# A minibinder against a Heliobacteriaceae PD(D/E)XK endonuclease domain

The starting design was a 94-residue minibinder that laid its second helix against a PD(D/E)XK endonuclease domain-containing protein from Heliobacteriaceae, of which the sequence below may be one domain.

Target: MASIRSLGDAREVMVAGFLLLAGYNVSKPLSGASKYDLIVEKNGVCIKVQVKNLKRDPEYKNSPTPVYNLEVSSTNIETGKQVAYKPSEVDVIIGYNVEERCFVAVPLADFDGKTSGVVHSRDGLRSNYFHSWSALEEFVNNALSRKA

Starting design: GKYFIRVFGLHPAFAGRVKPPGLSEKPDEATINRLKAKLIAKAKAEIEKEIAKLPEGSLQAQALEMVLKQLDSFPDDTEVEVYPESEKGKVLNR

A model of the two together, with the target as the first chain:
Amino acid sequence: MASIRSLGDAREVMVAGFLLLAGYNVSKPLSGASKYDLIVEKNGVCIKVQVKNLKRDPEYKNSPTPVYNLEVSSTNIETGKQVAYKPSEVDVIIGYNVEERCFVAVPLADFDGKTSGVVHSRDGLRSNYFHSWSALEEFVNNALSRKA
Amino acid sequence: GKYFIRVFGLHPAFAGRVKPPGLSEKPDEATINRLKAKLIAKAKAEIEKEIAKLPEGSLQAQALEMVLKQLDSFPDDTEVEVYPESEKGKVLNR
């Protein structure tokens, strides 16, 4: 059973709770080797989800609505360099800000191979993903359409 | 037009369970605080219902208990966003 003692663990548990409330089944891999944190499931479709810290973007401090930055990379243990997630590793990135209690869910492909990206809470880049499960809903719908 | 509120930290995951009412005019601070308290109370009740359906000590129950604990310590100064109906789709992505 996972410990809820670190900030990273707290983010994952909070996100899992919100996903359960939204009607998704949520599972955690037994192994720590995978690049995703959670398997999120609905209607038989499994989604590989990575949970990341969602941080205020300091370059947008004067914006009339909050703007965030989302890291979409992992650290290579041998080199220390940031490496973007591959499509085979992660389907959706979910960012959660513990202090501000807000989240975003973005398809990995939306980052186009970059290691990070900006998320506007309103009227801007990726704002359609802010406080929305549309990335997960679209993934499920697309997968079901391919099976039909 | 109508106005709506969004309480930061009261996630849209509650939207199908706990919906803020449409308001005929821009709410004053007293109205915002009253609605915030009502929405938080309704969210707590919905989470408690979901916890009751789960095995005690399960990971799913622990996740929902953490969400419930967050609502118990909800800050009085939590940001509340007021928006007109014309912007509802942009704010809620619906």

Binder residues A63, L64, M66 and V67 covered a largely nonpolar target helix from V13 to L21. Binder Q70 reached target Y96 and R101, while charged side chains at the rim paired with target R122 and D123. All structures and binding effects here are computational estimates, still to be confirmed by experiment. Each round changed the template, meaning the best binder so far, and was judged against it.

## The second helix and the charged rim

Round 1 made E87→R + K90→R, where E87 had formed a salt bridge with target R122, and K90 with target D123. The pair was predicted to be harmless but no improvement, so the template stayed. Both arginines paired with D123, and binder R17 gained contact with target L21. Exchanging charge partners at the rim was apparently an even trade.

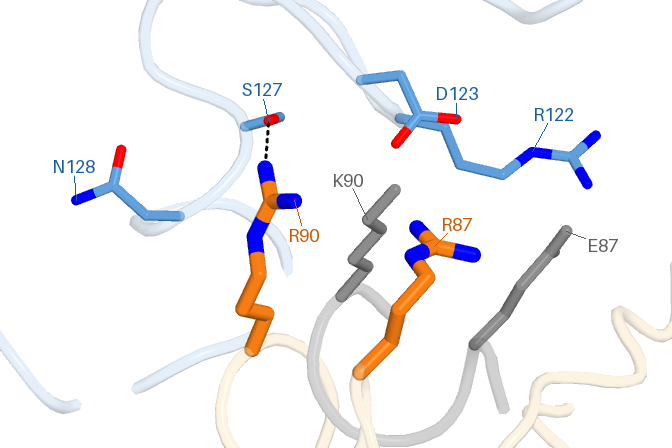
E87→R + K90→R near target R122 and D123, with old side chains gray, new ones orange and target residues blue. The close-ups each come from a single predicted structure, whose polar contacts are dashed; some don't hold up in repeat predictions, and the text doesn't count them.

Round 2 tried H11→M + A63→F. H11 had only grazed target H131, while A63 had rested on target A16. The changes were expected to reduce affinity and were dropped. No reliable pose emerged; a phenyl ring may have been too large for the space between the helices.

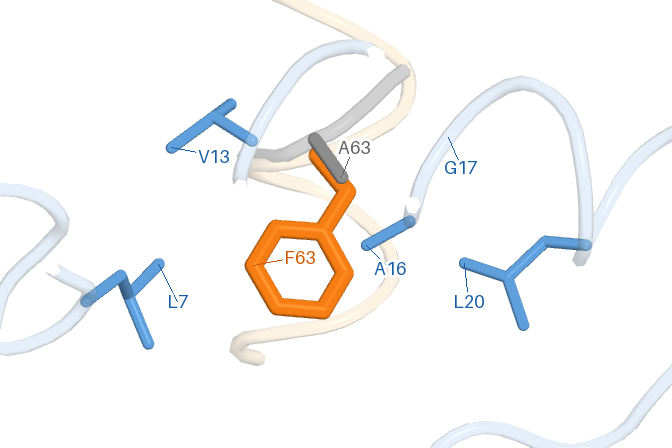
A63→F beside target V13, A16, G17 and L20.

In round 3, R6→K + A63→R replaced the same alanine and an arginine that had brushed target S121, F130 and H131. This was predicted to be severely damaging. The binder again could not be placed with confidence, which fitted a shortage of room at position 63, although neither bulky replacement was tested alone.

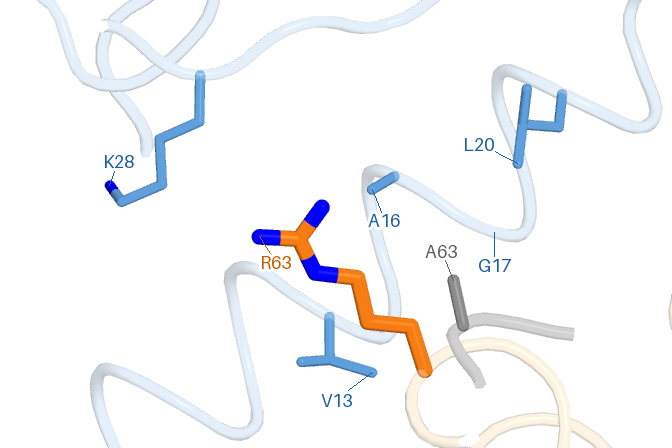
A63→R near target A16, L20 and K28.

Round 4 introduced V67→A + P75→R. V67 had nestled among target M14, G17 and F18, and P75 had leaned on target R101. A steep reduction in affinity was expected, and the binding mode became uncertain. Alanine may have left a hydrophobic gap, or the new arginine may have repelled R101.

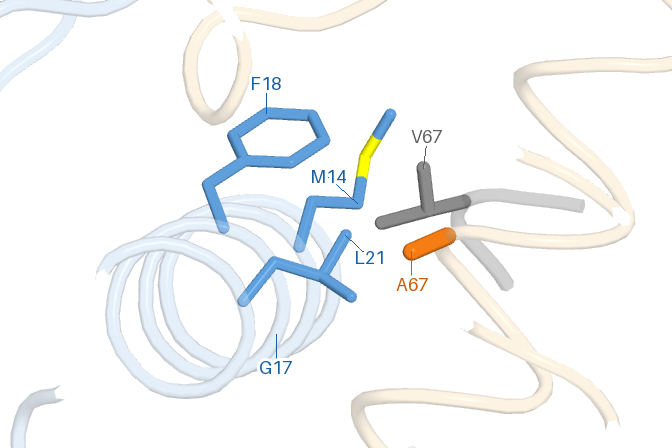
V67→A facing target M14, G17, F18 and L21.

Round 5 combined S73→E + K90→R. The backbone of S73 had hydrogen-bonded to target R101, and K90 had paired with target D123. Predicted to be tolerated without benefit, the changes were not kept. Both interactions survived, plausibly because a backbone bond depends little on the side chain and arginine preserves lysine's charge.

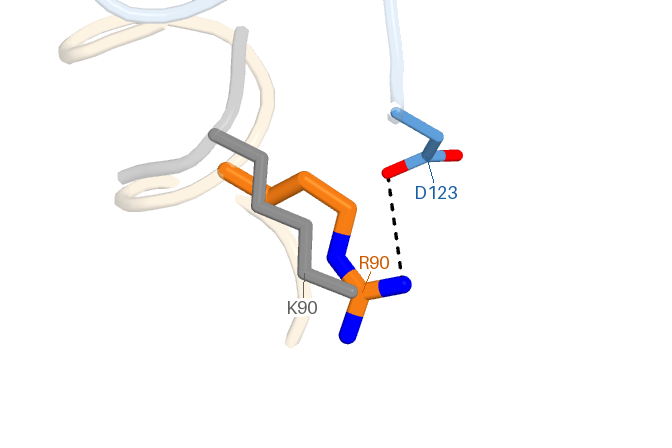
K90→R beside target D123.

In round 6, V67→M + V91→Q replaced the valine over target M14, G17 and F18 and another against target R122. The combination was predicted to be harmful and gave no dependable pose. Long, flexible methionine may have fitted less well than compact valine, though the glutamine could also have been responsible.

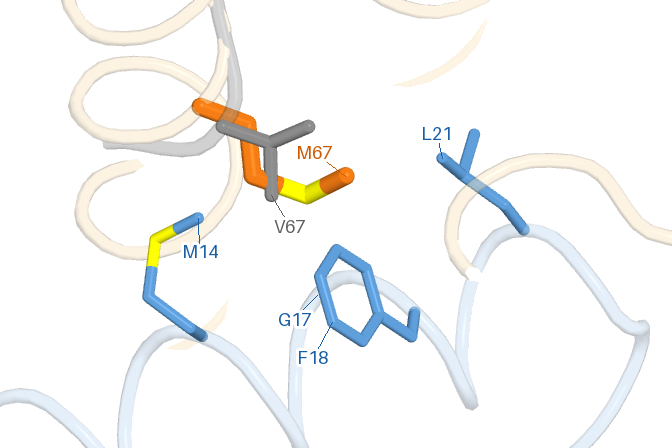
V67→M among target M14, G17, F18 and L21.

Round 7 reversed charges on the second strand with E79→R + E81→R. E79 had scarcely reached target R56, whereas E81 had formed a salt bridge with target R122. The changes were expected to reduce affinity greatly. No trustworthy contacts could be read, but repulsion between binder and target arginines was a likely cause.

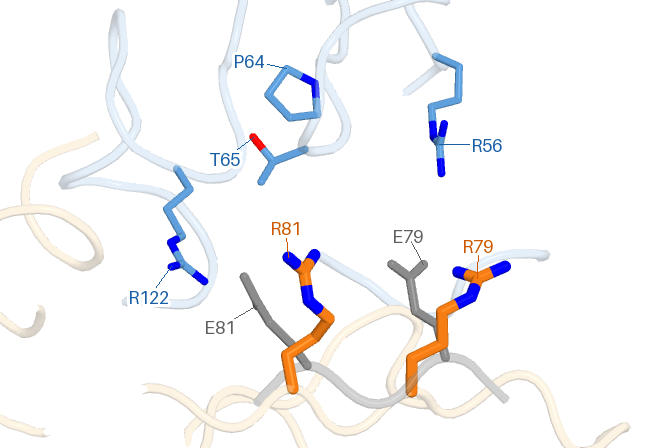
E79→R + E81→R laid onto the template's pose, near target R56 and R122.

Round 8 tested L64→F + Q70→E. L64 had covered target G17, L20 and L21; Q70 had touched target M14 and R101 and hydrogen-bonded to Y96 and, through its backbone, R101. The pair was predicted to be damaging, leaving the starting design as the template. The pose was unresolved, but the ring may have crowded the target helix, or a partly buried charge may have been costly.

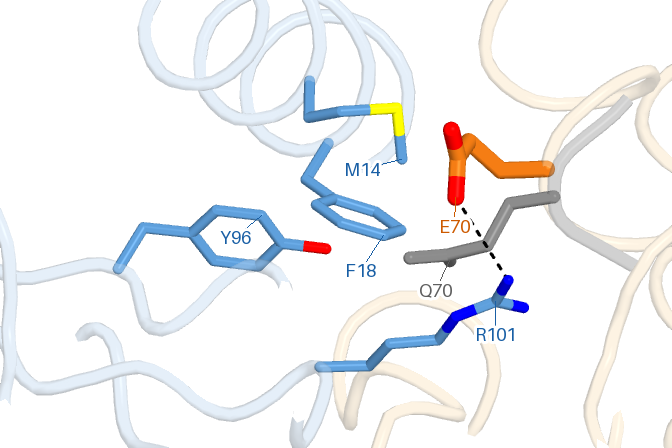
Q70→E near target M14, F18, Y96 and R101.

## The target's leucines and its R122 loop

Round 9 made A37→E + L64→I. A37, in the first helix, had no lasting target contact, while L64 had lain over target G17, L20 and L21. This was predicted to be highly advantageous, and the variant became the template.

I64 touched the same residues, but the binder shifted. Binder R6 gained a salt bridge with target D123, F8 met target R122, and P12 met target F18, while E87 lost its bridge to R122. Isoleucine branches closer to the backbone than leucine and may have reseated the helix, although a contribution from E37 could not be excluded.

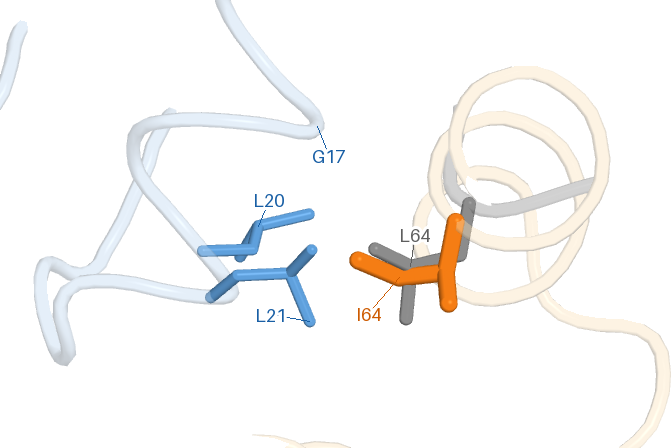
L64→I against target G17, L20 and L21.

Round 10 tried E81→H + R94→F. E81 had paired with target R122, and R94 had lain against target D123 in a salt bridge. The changes were predicted to be very harmful and were discarded. H81 only skimmed R122, F94 hardly reached target L125, and binder M66 lost target M14. A new hydrogen bond from binder R17 to the backbone of target A22 apparently could not offset the missing charge pairs.

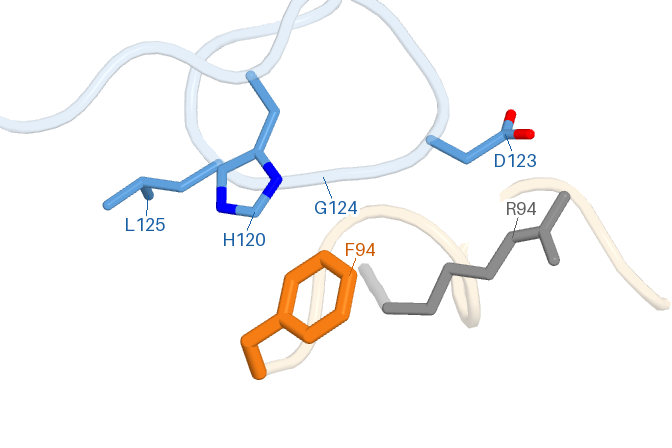
R94→F near target D123 and L125, with the old binder laid onto the new pose.

In round 11, F8→R + I64→L replaced the ring resting on target R122 and restored leucine over target G17, L20 and L21. Affinity was expected to be sharply reduced, and no convincing pose was found. The reversal may have undone the earlier reseating, while R8 would have brought a like charge toward R122.

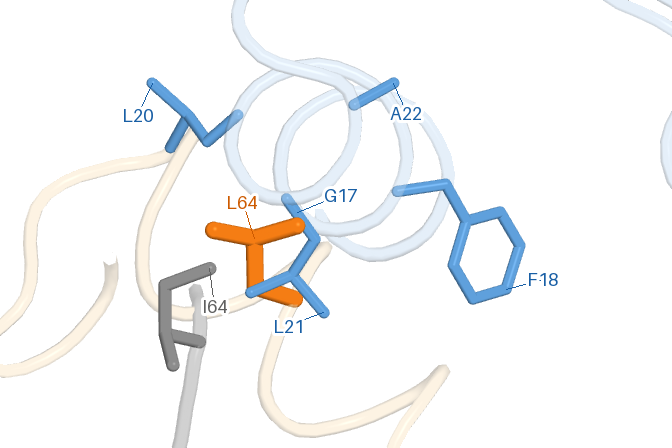
I64→L laid onto the template's pose, beside target G17, L20 and L21.

## The binder's loops and target R101

Round 12 introduced K42→R + F74→S. K42, in the first helix, had made no stable target contact, and loop residue F74 had leaned on target R101. The pair was predicted to be helpful and was carried forward. S74 kept that contact and added a hydrogen bond, suggesting that a small hydroxyl group suited the arginine better than a ring. Binder L10 gained a backbone hydrogen bond to target H131, while H11 left target F18. R42 formed no lasting contact, but its share was not tested separately.

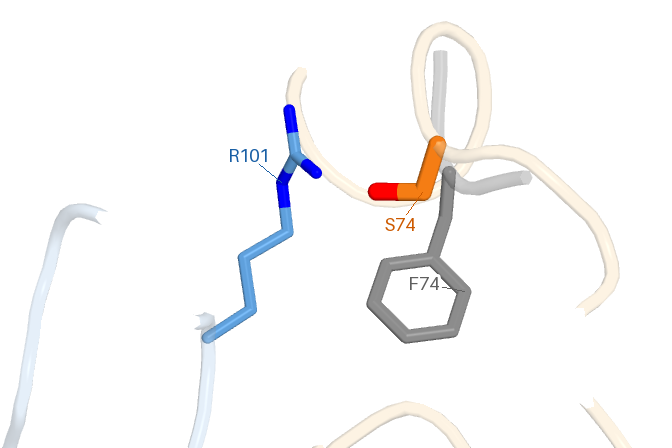
F74→S beside target R101.

Round 13 made P20→N + L59→P, in a binder loop and early in the second helix, neither site touching the target steadily. The changes were expected to enhance affinity and joined the template. The new residues made no steady contact either, yet binder D77 gained a salt bridge with target R101, and R6 a hydrogen bond to the backbone of target R122. Any effect was presumably indirect, perhaps through altered backbone flexibility.

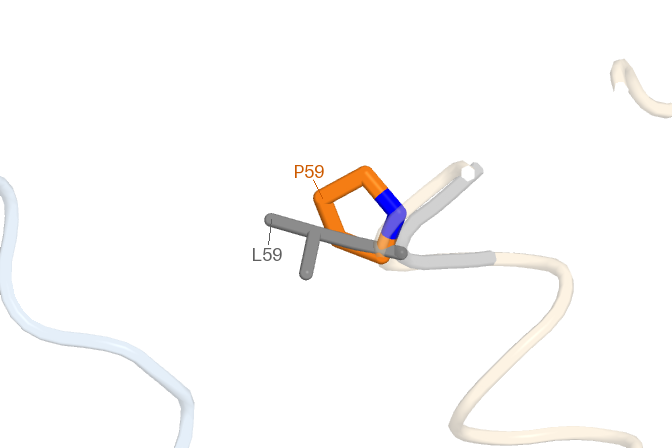
L59→P, with no target residue close enough to be drawn.

## The first strand and the nonpolar contacts

Round 14 tested F8→Y + M66→R. F8 had rested on target R122, and M66 on target V13 and M14. This was predicted to be strongly damaging. Y8 retained R122, but R66 kept only V13; binder R6 lost its bonds to target R122 and D123, and E50 left target L21. Placing a charge on a nonpolar patch was a plausible cause, though tyrosine's hydroxyl may also have disturbed the strand.

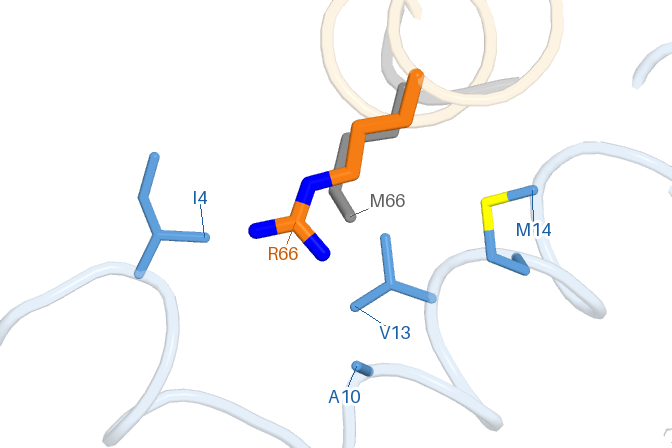
M66→R near target I4, A10, V13 and M14.

In round 15, R6→A + I47→L altered the arginine bonded to target D123 and the R122 backbone, and a first-helix residue touching target L21. A large reduction in affinity was expected, with no reliable placement of the binder. Alanine could not supply arginine's polar bonds, and leucine may have met L21 less snugly.

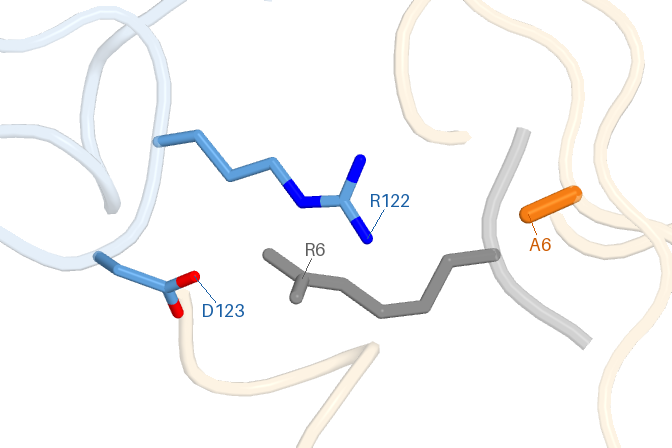
R6→A beside target R122 and D123.

Round 16 changed the loop after the first strand with P12→L + A15→M. P12 had sat among target F18, R101, F103 and H131, and A15 against target F103 and W133. The pair was predicted to be highly harmful. The binder shifted, leaving L12 in faint contact with target F18, A22 and W133, and M15 without a steady partner. Binder R6 and F8 lost their hold on the target's R122 loop, although S73 gained a hydrogen bond to target R101. The larger side chains probably did not fit this aromatic patch.

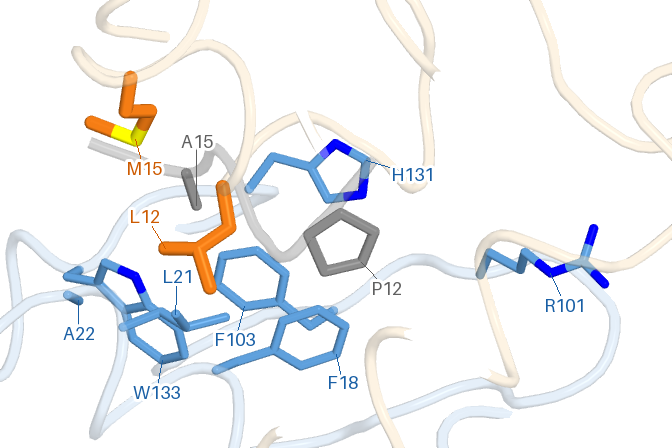
P12→L + A15→M near target F18, F103, H131 and W133.

Round 17 combined F8→P + M66→Q, at the contacts with target R122 and with target V13 and M14. These changes were predicted to be severely damaging and were not adopted. The pose was uncertain; proline may have distorted the strand, and glutamine may have been too polar for methionine's place.

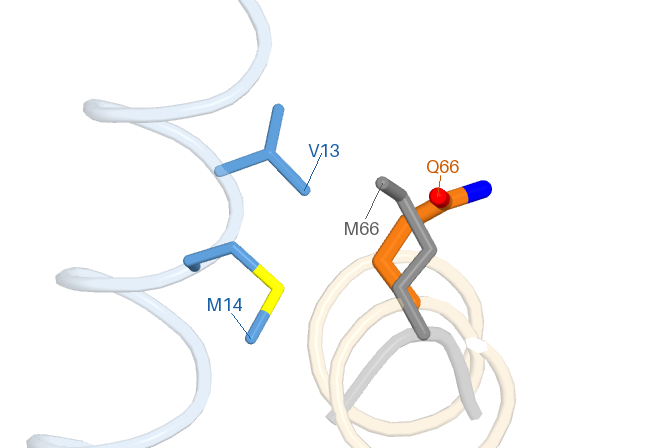
M66→Q facing target V13 and M14.

## The interface as a whole

The best design was the template from round 13, carrying P20→N + A37→E + K42→R + L59→P + L64→I + F74→S. Together these changes were expected to enhance affinity greatly over the start, and the interface was modelled with confidence.

Final design: GKYFIRVFGLHPAFAGRVKNPGLSEKPDEATINRLKEKLIARAKAEIEKEIAKLPEGSPQAQAIEMVLKQLDSSPDDTEVEVYPESEKGKVLNR

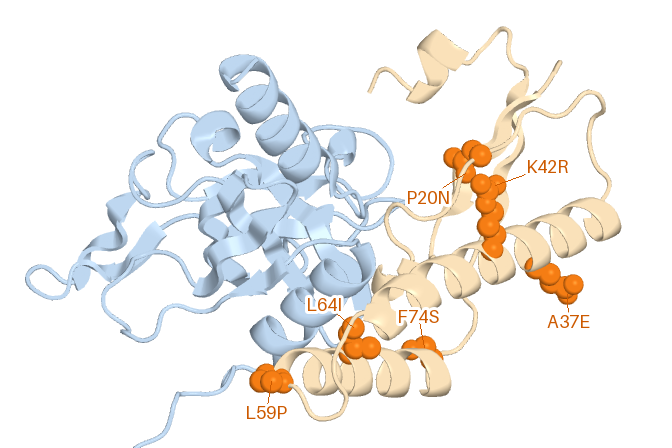
The final complex, with the target pale blue, the binder pale orange and side chains that differ from the start as orange spheres.

Because changes came in pairs, preferences at single positions remained inferences. Against the target helix from V13 to L21, the predictions favored closely fitting nonpolar binder residues: I47, I64, M66 and V67, with a small alanine at 63. They favored compact P12 and A15 against the target's aromatic patch, and polar Q70, S74 and D77 around target R101. At the rim, they favored acidic E79 and E81 and aromatic F8 toward target R122, with basic R6 and R94 toward target D123.

The predictions disfavored designs with added bulk at binder positions 12, 15 or 63, a ring at 64, a smaller or longer residue at 67, or a polar one at 66. Designs that removed or reversed the charges at 6, 79, 81 or 94 also fared poorly, whereas the changes tried at 73, 87 and 90 were predicted to be tolerated.